Scientist: What surface does the binder cover on this target, bacterial holo-[acyl-carrier-protein] synthase?

Colleague: A largely helical patch of aromatic and aliphatic side chains, bordered by charged residues, a strand and a loop. Every structure and outcome here is a prediction, with no binding measurements behind it.

Scientist: The target's sequence is MVRGSGIDIVEIKKLDRAVKRWGDVFLKRVYTAKELAYSRSKRHPLQHLAARFAAKEAIFKALGNSPKLNFRDIEIINDVNGRPFCRIKNRKTSIALSLSHTDHYAVASAIL

The starting 71-residue minibinder is DEARLRERVNELAKRLILSIMGLEDLDEETLVRRAEAAGFADVIRRAREEGLSIEEFAEALLDAIHERDQQ

This is the structural model for those sequences.
Amino acid sequence: MVRGSGIDIVEIKKLDRAVKRWGDVFLKRVYTAKELAYSRSKRHPLQHLAARFAAKEAIFKALGNSPKLNFRDIEIINDVNGRPFCRIKNRKTSIALSLSHTDHYAVASAIL
Amino acid sequence: DEARLRERVNELAKRLILSIMGLEDLDEETLVRRAEAAGFADVIRRAREEGLSIEEFAEALLDAIHERDQQ
Repeated sequence: MVRGSGIDIVEIKKLDRAVKRWGDVFLKRVYTAKELAYSRSKRHPLQHLAARFAAKEAIFKALGNSPKLNFRDIEIINDVNGRPFCRIKNRKTSIALSLSHTDHYAVASAIL
Repeated sequence: DEARLRERVNELAKRLILSIMGLEDLDEETLVRRAEAAGFADVIRRAREEGLSIEEFAEALLDAIHERDQQ
């Protein structure tokens, strides 16, 4: 039984502008240290950061936009097989994630 | 109390992040109300005295939040 769902799409160019203009003031408000380290280790860091932003937004929508959660309270992690999952501060909610991207957009879906 | 203040700061930061990413329009009245509740009356006063645009006001708020986090 689906208890909630969310989908989001992020334009990578908009994220790029935010990172260039705001730097750590923006990045440390949105991403955990683990998320930043993971993304920076990849060939295309902005694609991974955009996918994580889309995932956090999809999760907010799946939770009904009512919870008092911040972006950093939702941590996107990849398991040993590269499969994404999330940890949400003070919650044990199981959420099915799917992430994808092109050169220009990142998209995520979350099913609660 | 400190937990409630922290919550208000986090909510303000979330609204600012959404606006930066183009996912929300900036609403001055709402930003002023949230900034006051989060303890940034000094930033509001500065914005009015200096005639800051709403974008400049948002920038000042995010900077002030960042500085508070470093203390």

Its helices 1 and 4 face the target. What happens with R6->N and N10->D in helix 1, plus I65->V and H66->A in helix 4?

Colleague: Computed binding goes up sharply, and this mutant becomes the template, the best design so far. Binder position 10 trades contact with target N70 for a salt bridge to target R29, against which V65 also settles. A66 still meets target V25, and N6 has no steady partner. Engaging the arginine plausibly helps, though no edit is isolated.

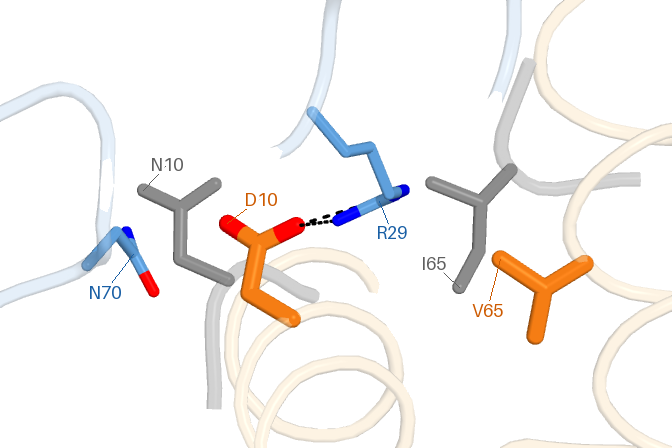
N10->D and I65->V near target R29 and N70, with old side chains gray, new ones orange and target residues blue. In every panel, a dashed line is a polar contact in that particular model; only those that persist from model to model count as bonds in the text.

Scientist: On that template, what about A13->Y, L18->K, E59->W and A66->F?

Colleague: Computed binding goes down a long way. Y13 and F66 reach more of the target's aromatics, and K18 exchanges target F53 for a salt bridge with E57. But W59, in helix 4, cannot keep glutamate's bridges to target R17 and R21, which may outweigh the added packing.

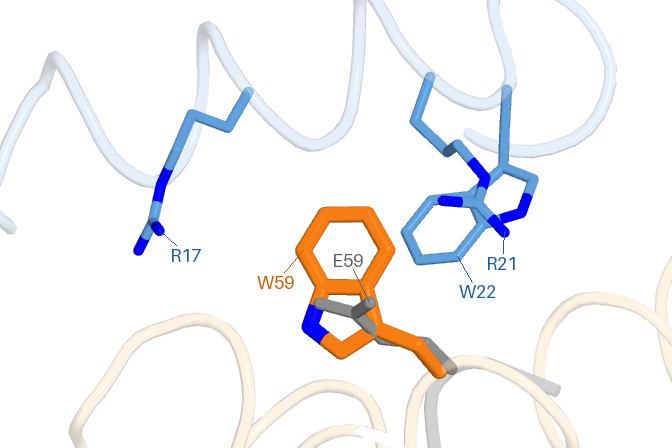
E59->W beside target R17, R21 and W22.

Scientist: And L18->R, M21->L, L62->F and D63->E?

Colleague: Computed binding holds about level, so the template stays. R18 leaves target F53 and pairs with E57, while L21 and F62 both add target F26. E63 keeps the hydrogen bond to target W22 but loses the bridge to R21. Gains and losses may cancel.

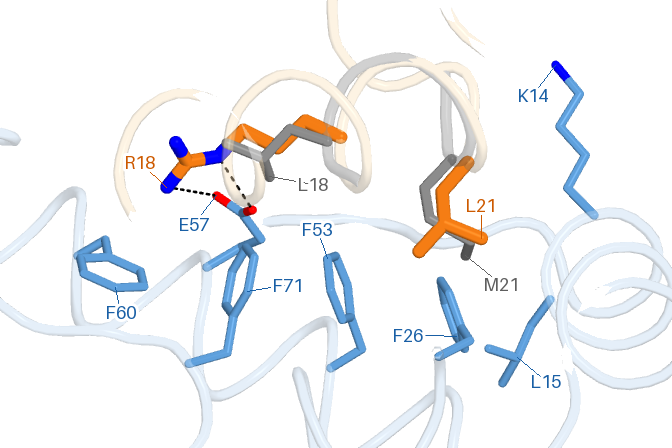
M21->L and L18->R among target L15, F26, F53 and E57.

Scientist: Suppose we take D10->V, E59->S, D63->E and D69->F.

Colleague: Down goes computed binding, steeply. The binder shifts, and all four positions lose their salt bridges to target R17, R21 or R29. V10 and F69 lie against the target loop around N70 instead, apparently a poor substitute for charge pairing.

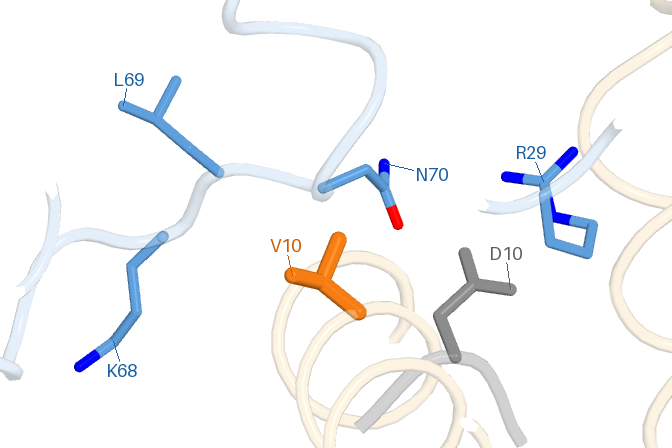
D10->V with target R29, K68, L69 and N70.

Scientist: How do D10->N, K14->R, R15->Y and, in the loop after helix 1, L23->K fare?

Colleague: Computed binding goes down. Neutral N10 only hydrogen-bonds to target R29. Binder R14 pairs with target E57 but gives up lysine's contact with F60 and its hydrogen bond to the L69 backbone. K23 bridges to target D8, leaving F53, and Y15 finds no steady partner. The new charge pairs seem not to repay the losses.

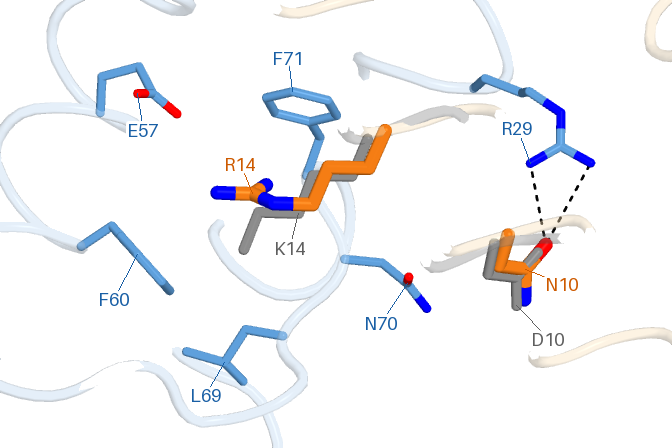
K14->R and D10->N near target R29, E57, F60 and L69.

Scientist: What about just V9->A, in helix 1, with D63->E?

Colleague: Computed binding goes down heavily. Binder V9 only grazes target R29, and alanine has no steady contact. E63 abandons target R21 and W22 for V25. Yet D63->E also appears in the mutant that holds level, so the contacts don't fully explain this drop.

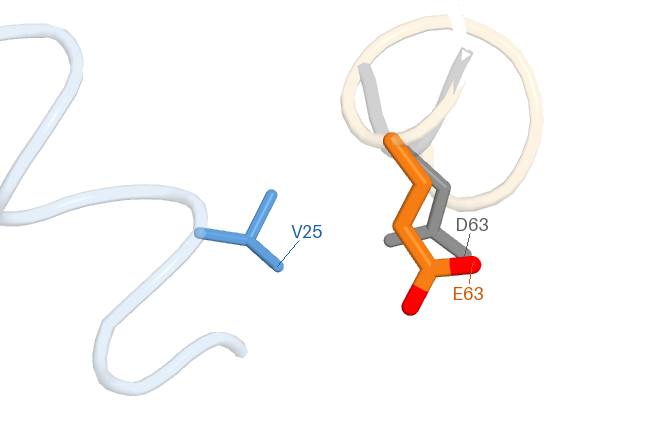
D63->E near target V25, with the old binder laid onto the new pose.

Scientist: And V9->M, D10->L, L23->E and L62->R?

Colleague: Computed binding goes far down, and no reliable placement emerges. Reasoning from the template, L10 cannot pair with target R29, E23 puts an acid near target D8, and R62 replaces a hydrophobic partner of target W22.

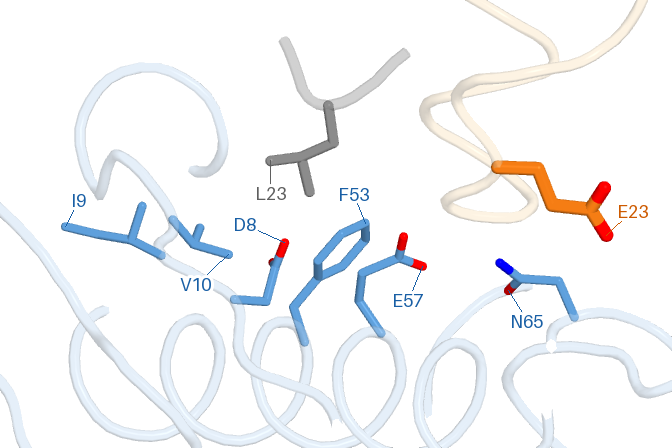
L23->E near target D8, F53 and E57, with the mutant laid onto the template's pose.

Scientist: What comes of V9->E, K14->V, E59->F and D63->W?

Colleague: A large fall in computed binding, with the binder's position uncertain. Valine lacks lysine's reach to the target L69 backbone, and two aromatics replace the acids facing target R21. Either could matter.

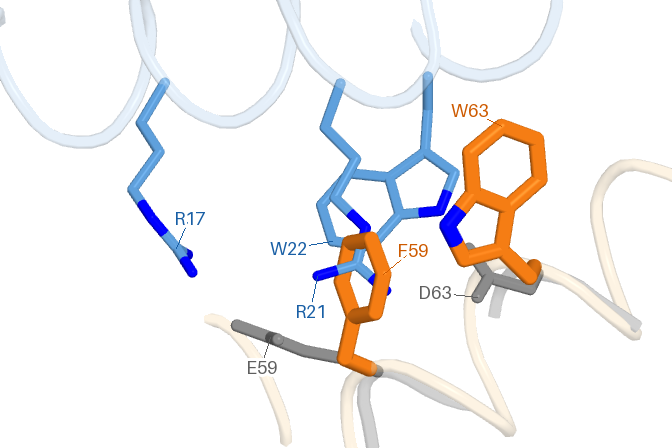
E59->F and D63->W by target R17, R21 and W22, with the mutant laid onto the template's pose.

Scientist: Take D10->L, K14->R, I17->A and E59->Q.

Colleague: Computed binding goes down markedly, and the pose moves. Binder I17 nestles among target F26, V30, F53 and F71, whereas alanine reaches only F71, probably leaving a hollow. L10 and Q59 forfeit their arginine bridges, although binder R14 gains one to target E57.

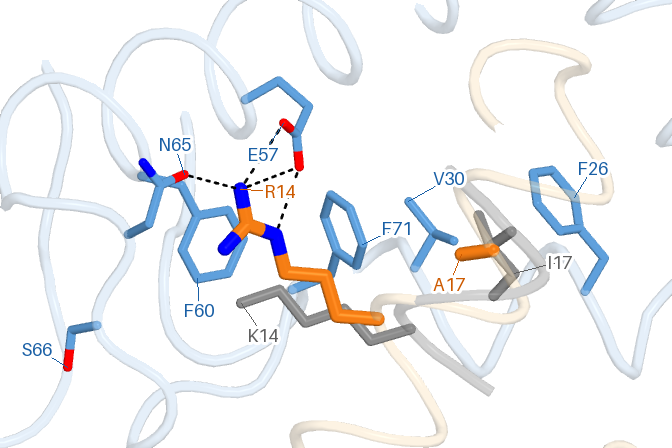
K14->R and I17->A with target F26, V30, E57, F60 and F71.

Scientist: What about E29->A in helix 2, with A66->F?

Colleague: Computed binding goes up, making this the template. Alanine at 66 meets only target V25, while phenylalanine spreads across W22, V25, F26 and R29. Binder position 29 has no steady contact either way, so the ring is the likelier cause. Its earlier appearance in a weaker mutant may reflect the accompanying edits.

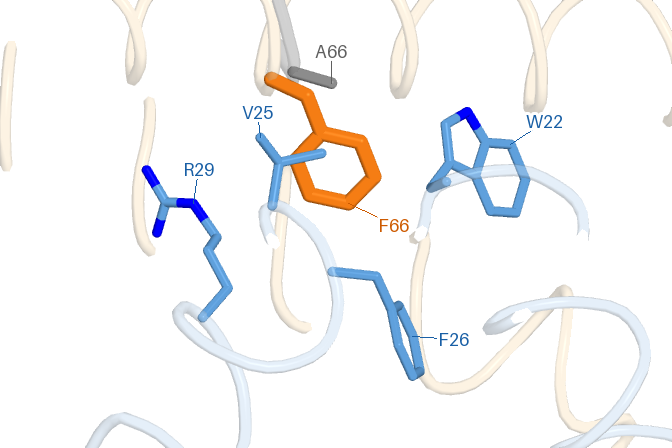
A66->F against target W22, V25, F26 and R29.

Scientist: From there, M21->N and D63->W?

Colleague: Computed binding goes down sharply, leaving no dependable pose. In the template, M21 ends helix 1 against target K14, L15 and F53, a mostly greasy spot ill suited to asparagine. W63 also removes an acid from beside target R21.

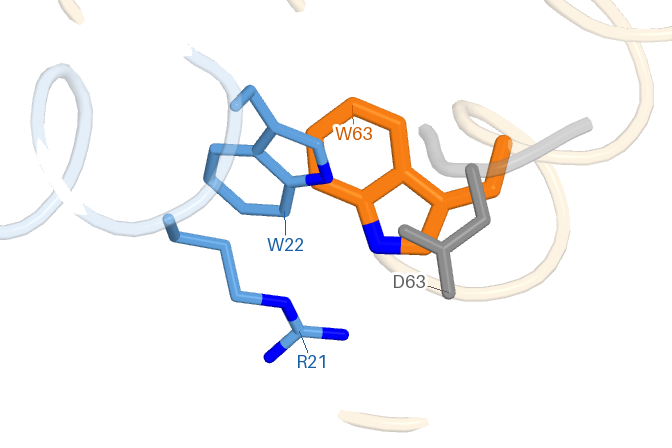
D63->W near target R21 and W22, with the mutant laid onto the template's pose.

Scientist: And A13->E with K14->R, both in helix 1?

Colleague: That sends computed binding down. E13, where alanine simply rests against target R29, takes over D10's salt bridge to it. Binder R14 pairs with target E57 but loses lysine's hydrogen bonds to the S66 and L69 backbone, suggesting that lysine fits this loop better.

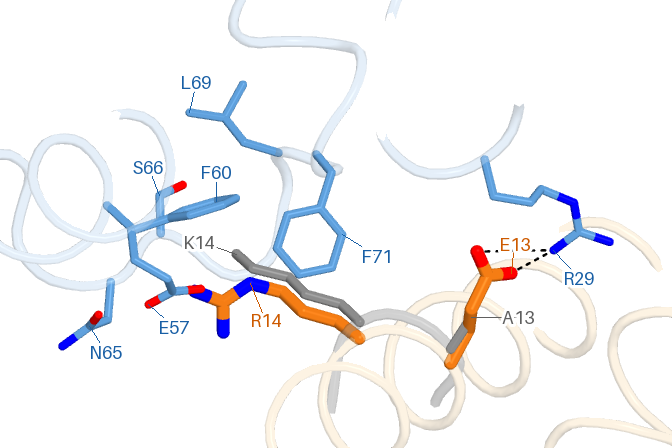
K14->R and A13->E near target R29, E57, S66 and L69.

Scientist: How about I17->T, I20->A, M21->L and L23->K?

Colleague: Computed binding goes down here too. T17 lets go of target R29 and V30, and A20 of target W22. L21 keeps methionine's partners, while K23 adds a bridge to target D8 and a backbone hydrogen bond to I9. Thinner hydrophobic packing is the likely cost.

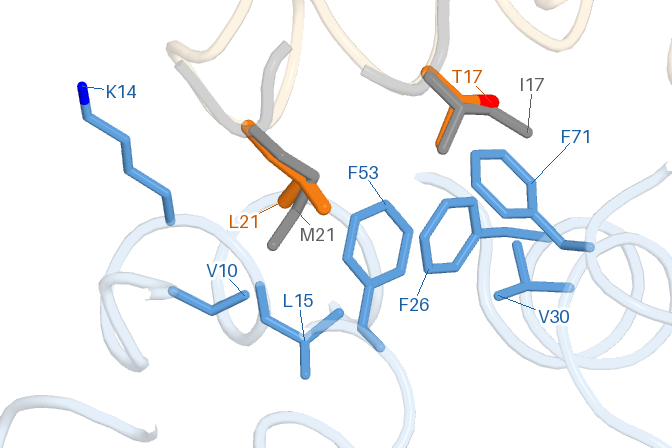
I17->T and M21->L among target L15, F26, V30, F53 and F71.

Scientist: What do K14->H, M21->A, V65->T and F66->L do?

Colleague: They bring computed binding far down, with no convincing docked arrangement. Histidine may not reach the target's loop backbone, A21 and L66 shrink hydrophobic anchors, and T65 adds polarity where valine leans on target R29. Their shares can't be separated.

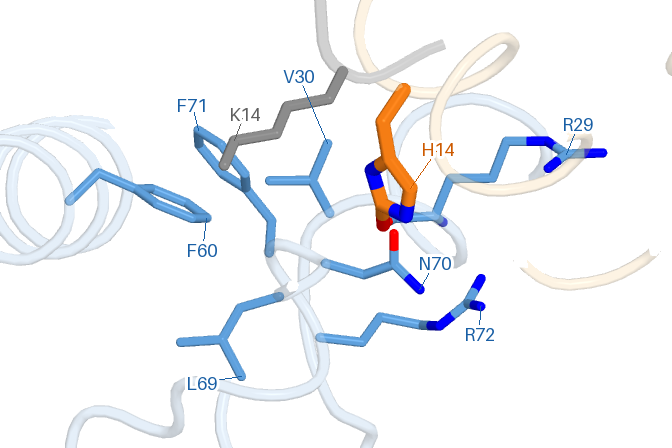
K14->H near target F60, L69 and F71, with the mutant laid onto the template's pose.

Scientist: And D10->R, L18->E, I20->M and L23->F?

Colleague: The result is a steep drop in computed binding. R10 cannot bridge to target R29, and E18 leaves target F53 and sits near E57, so like charges probably hurt. M20 adds target A18 and F26, while F23 moves from target D8 and F53 to E57 and K61.

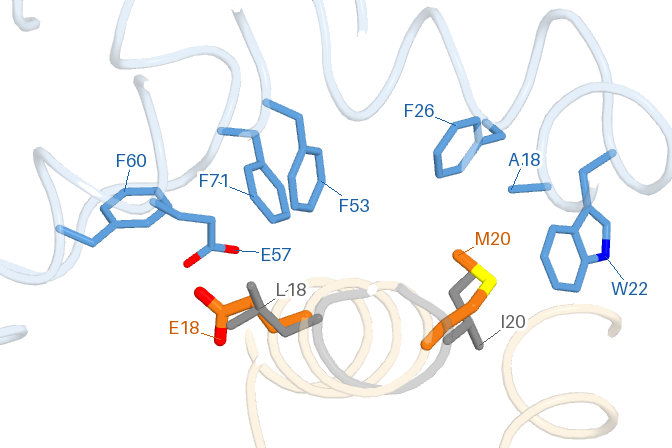
L18->E and I20->M with target A18, W22, F26, F53 and E57.

Scientist: Consider D10->E, M21->I, D63->I and F66->V.

Colleague: Computed binding goes down by a wide margin. E10 retains the bridge to target R29, and I21 swaps target K14 for F26. More suggestively, I63 loses its polar links to target R21 and W22, and V66 reaches only target V25.

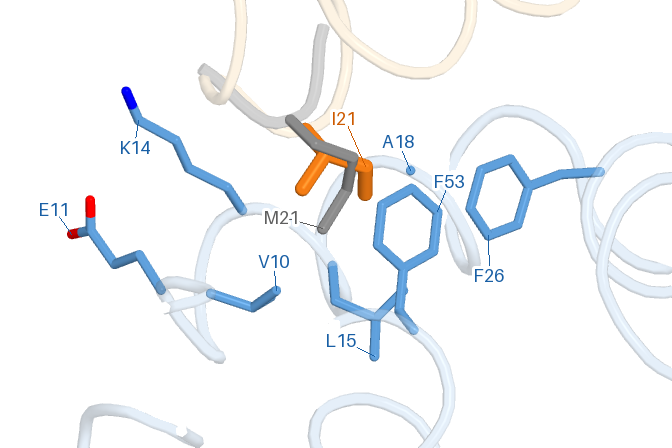
M21->I among target K14, L15, F26 and F53.

Scientist: What about D10->E with E59->K?

Colleague: Computed binding goes down strongly. E10 bridges to both target R29 and R72, but K59 puts a positive charge where glutamate pairs with target R21, and binder D63 loses that arginine too. Charge reversal is the likelier culprit, though E10 is never tested alone.

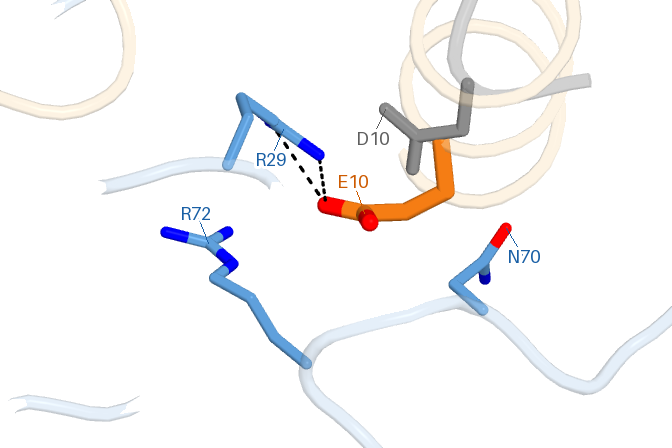
D10->E with target R29, N70 and R72.

Scientist: So which design is best overall?

Colleague: The template carrying R6->N, N10->D, E29->A, I65->V and H66->F, whose computed binding is far above the start's: DEARLNERVDELAKRLILSIMGLEDLDEATLVRRAEAAGFADVIRRAREEGLSIEEFAEALLDAVFERDQQ

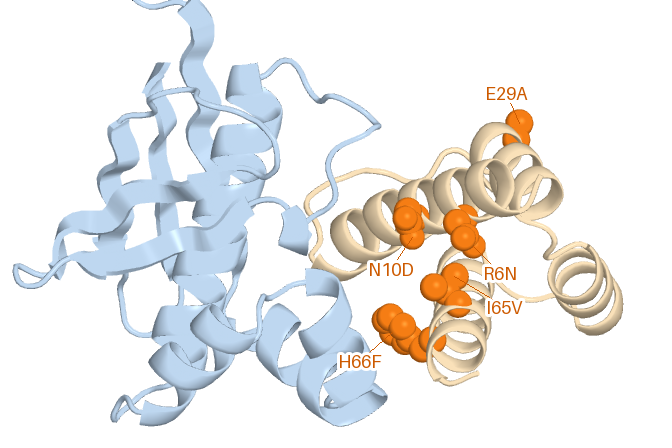
The final complex, target pale blue and binder pale orange, with side chains that differ from the start as orange spheres.

Scientist: What does this target want from a binder?

Colleague: The predictions favor a hydrophobic center with acidic edges, though the evidence comes from combined edits. Binder I17, L18, I20 and M21 cover the aromatic patch formed by target W22, F26, F53 and F71, with leucine apparently tolerated at 21. Phenylalanine at 66 extends that cover. Lysine at 14 hydrogen-bonds to the target's loop backbone. Binder D10 and D69 pair with target R29, and E59 and D63 with target R21. Avoid neutralizing or reversing those acids, putting small or polar side chains at 17 or 21, or pointing an acid toward target E57.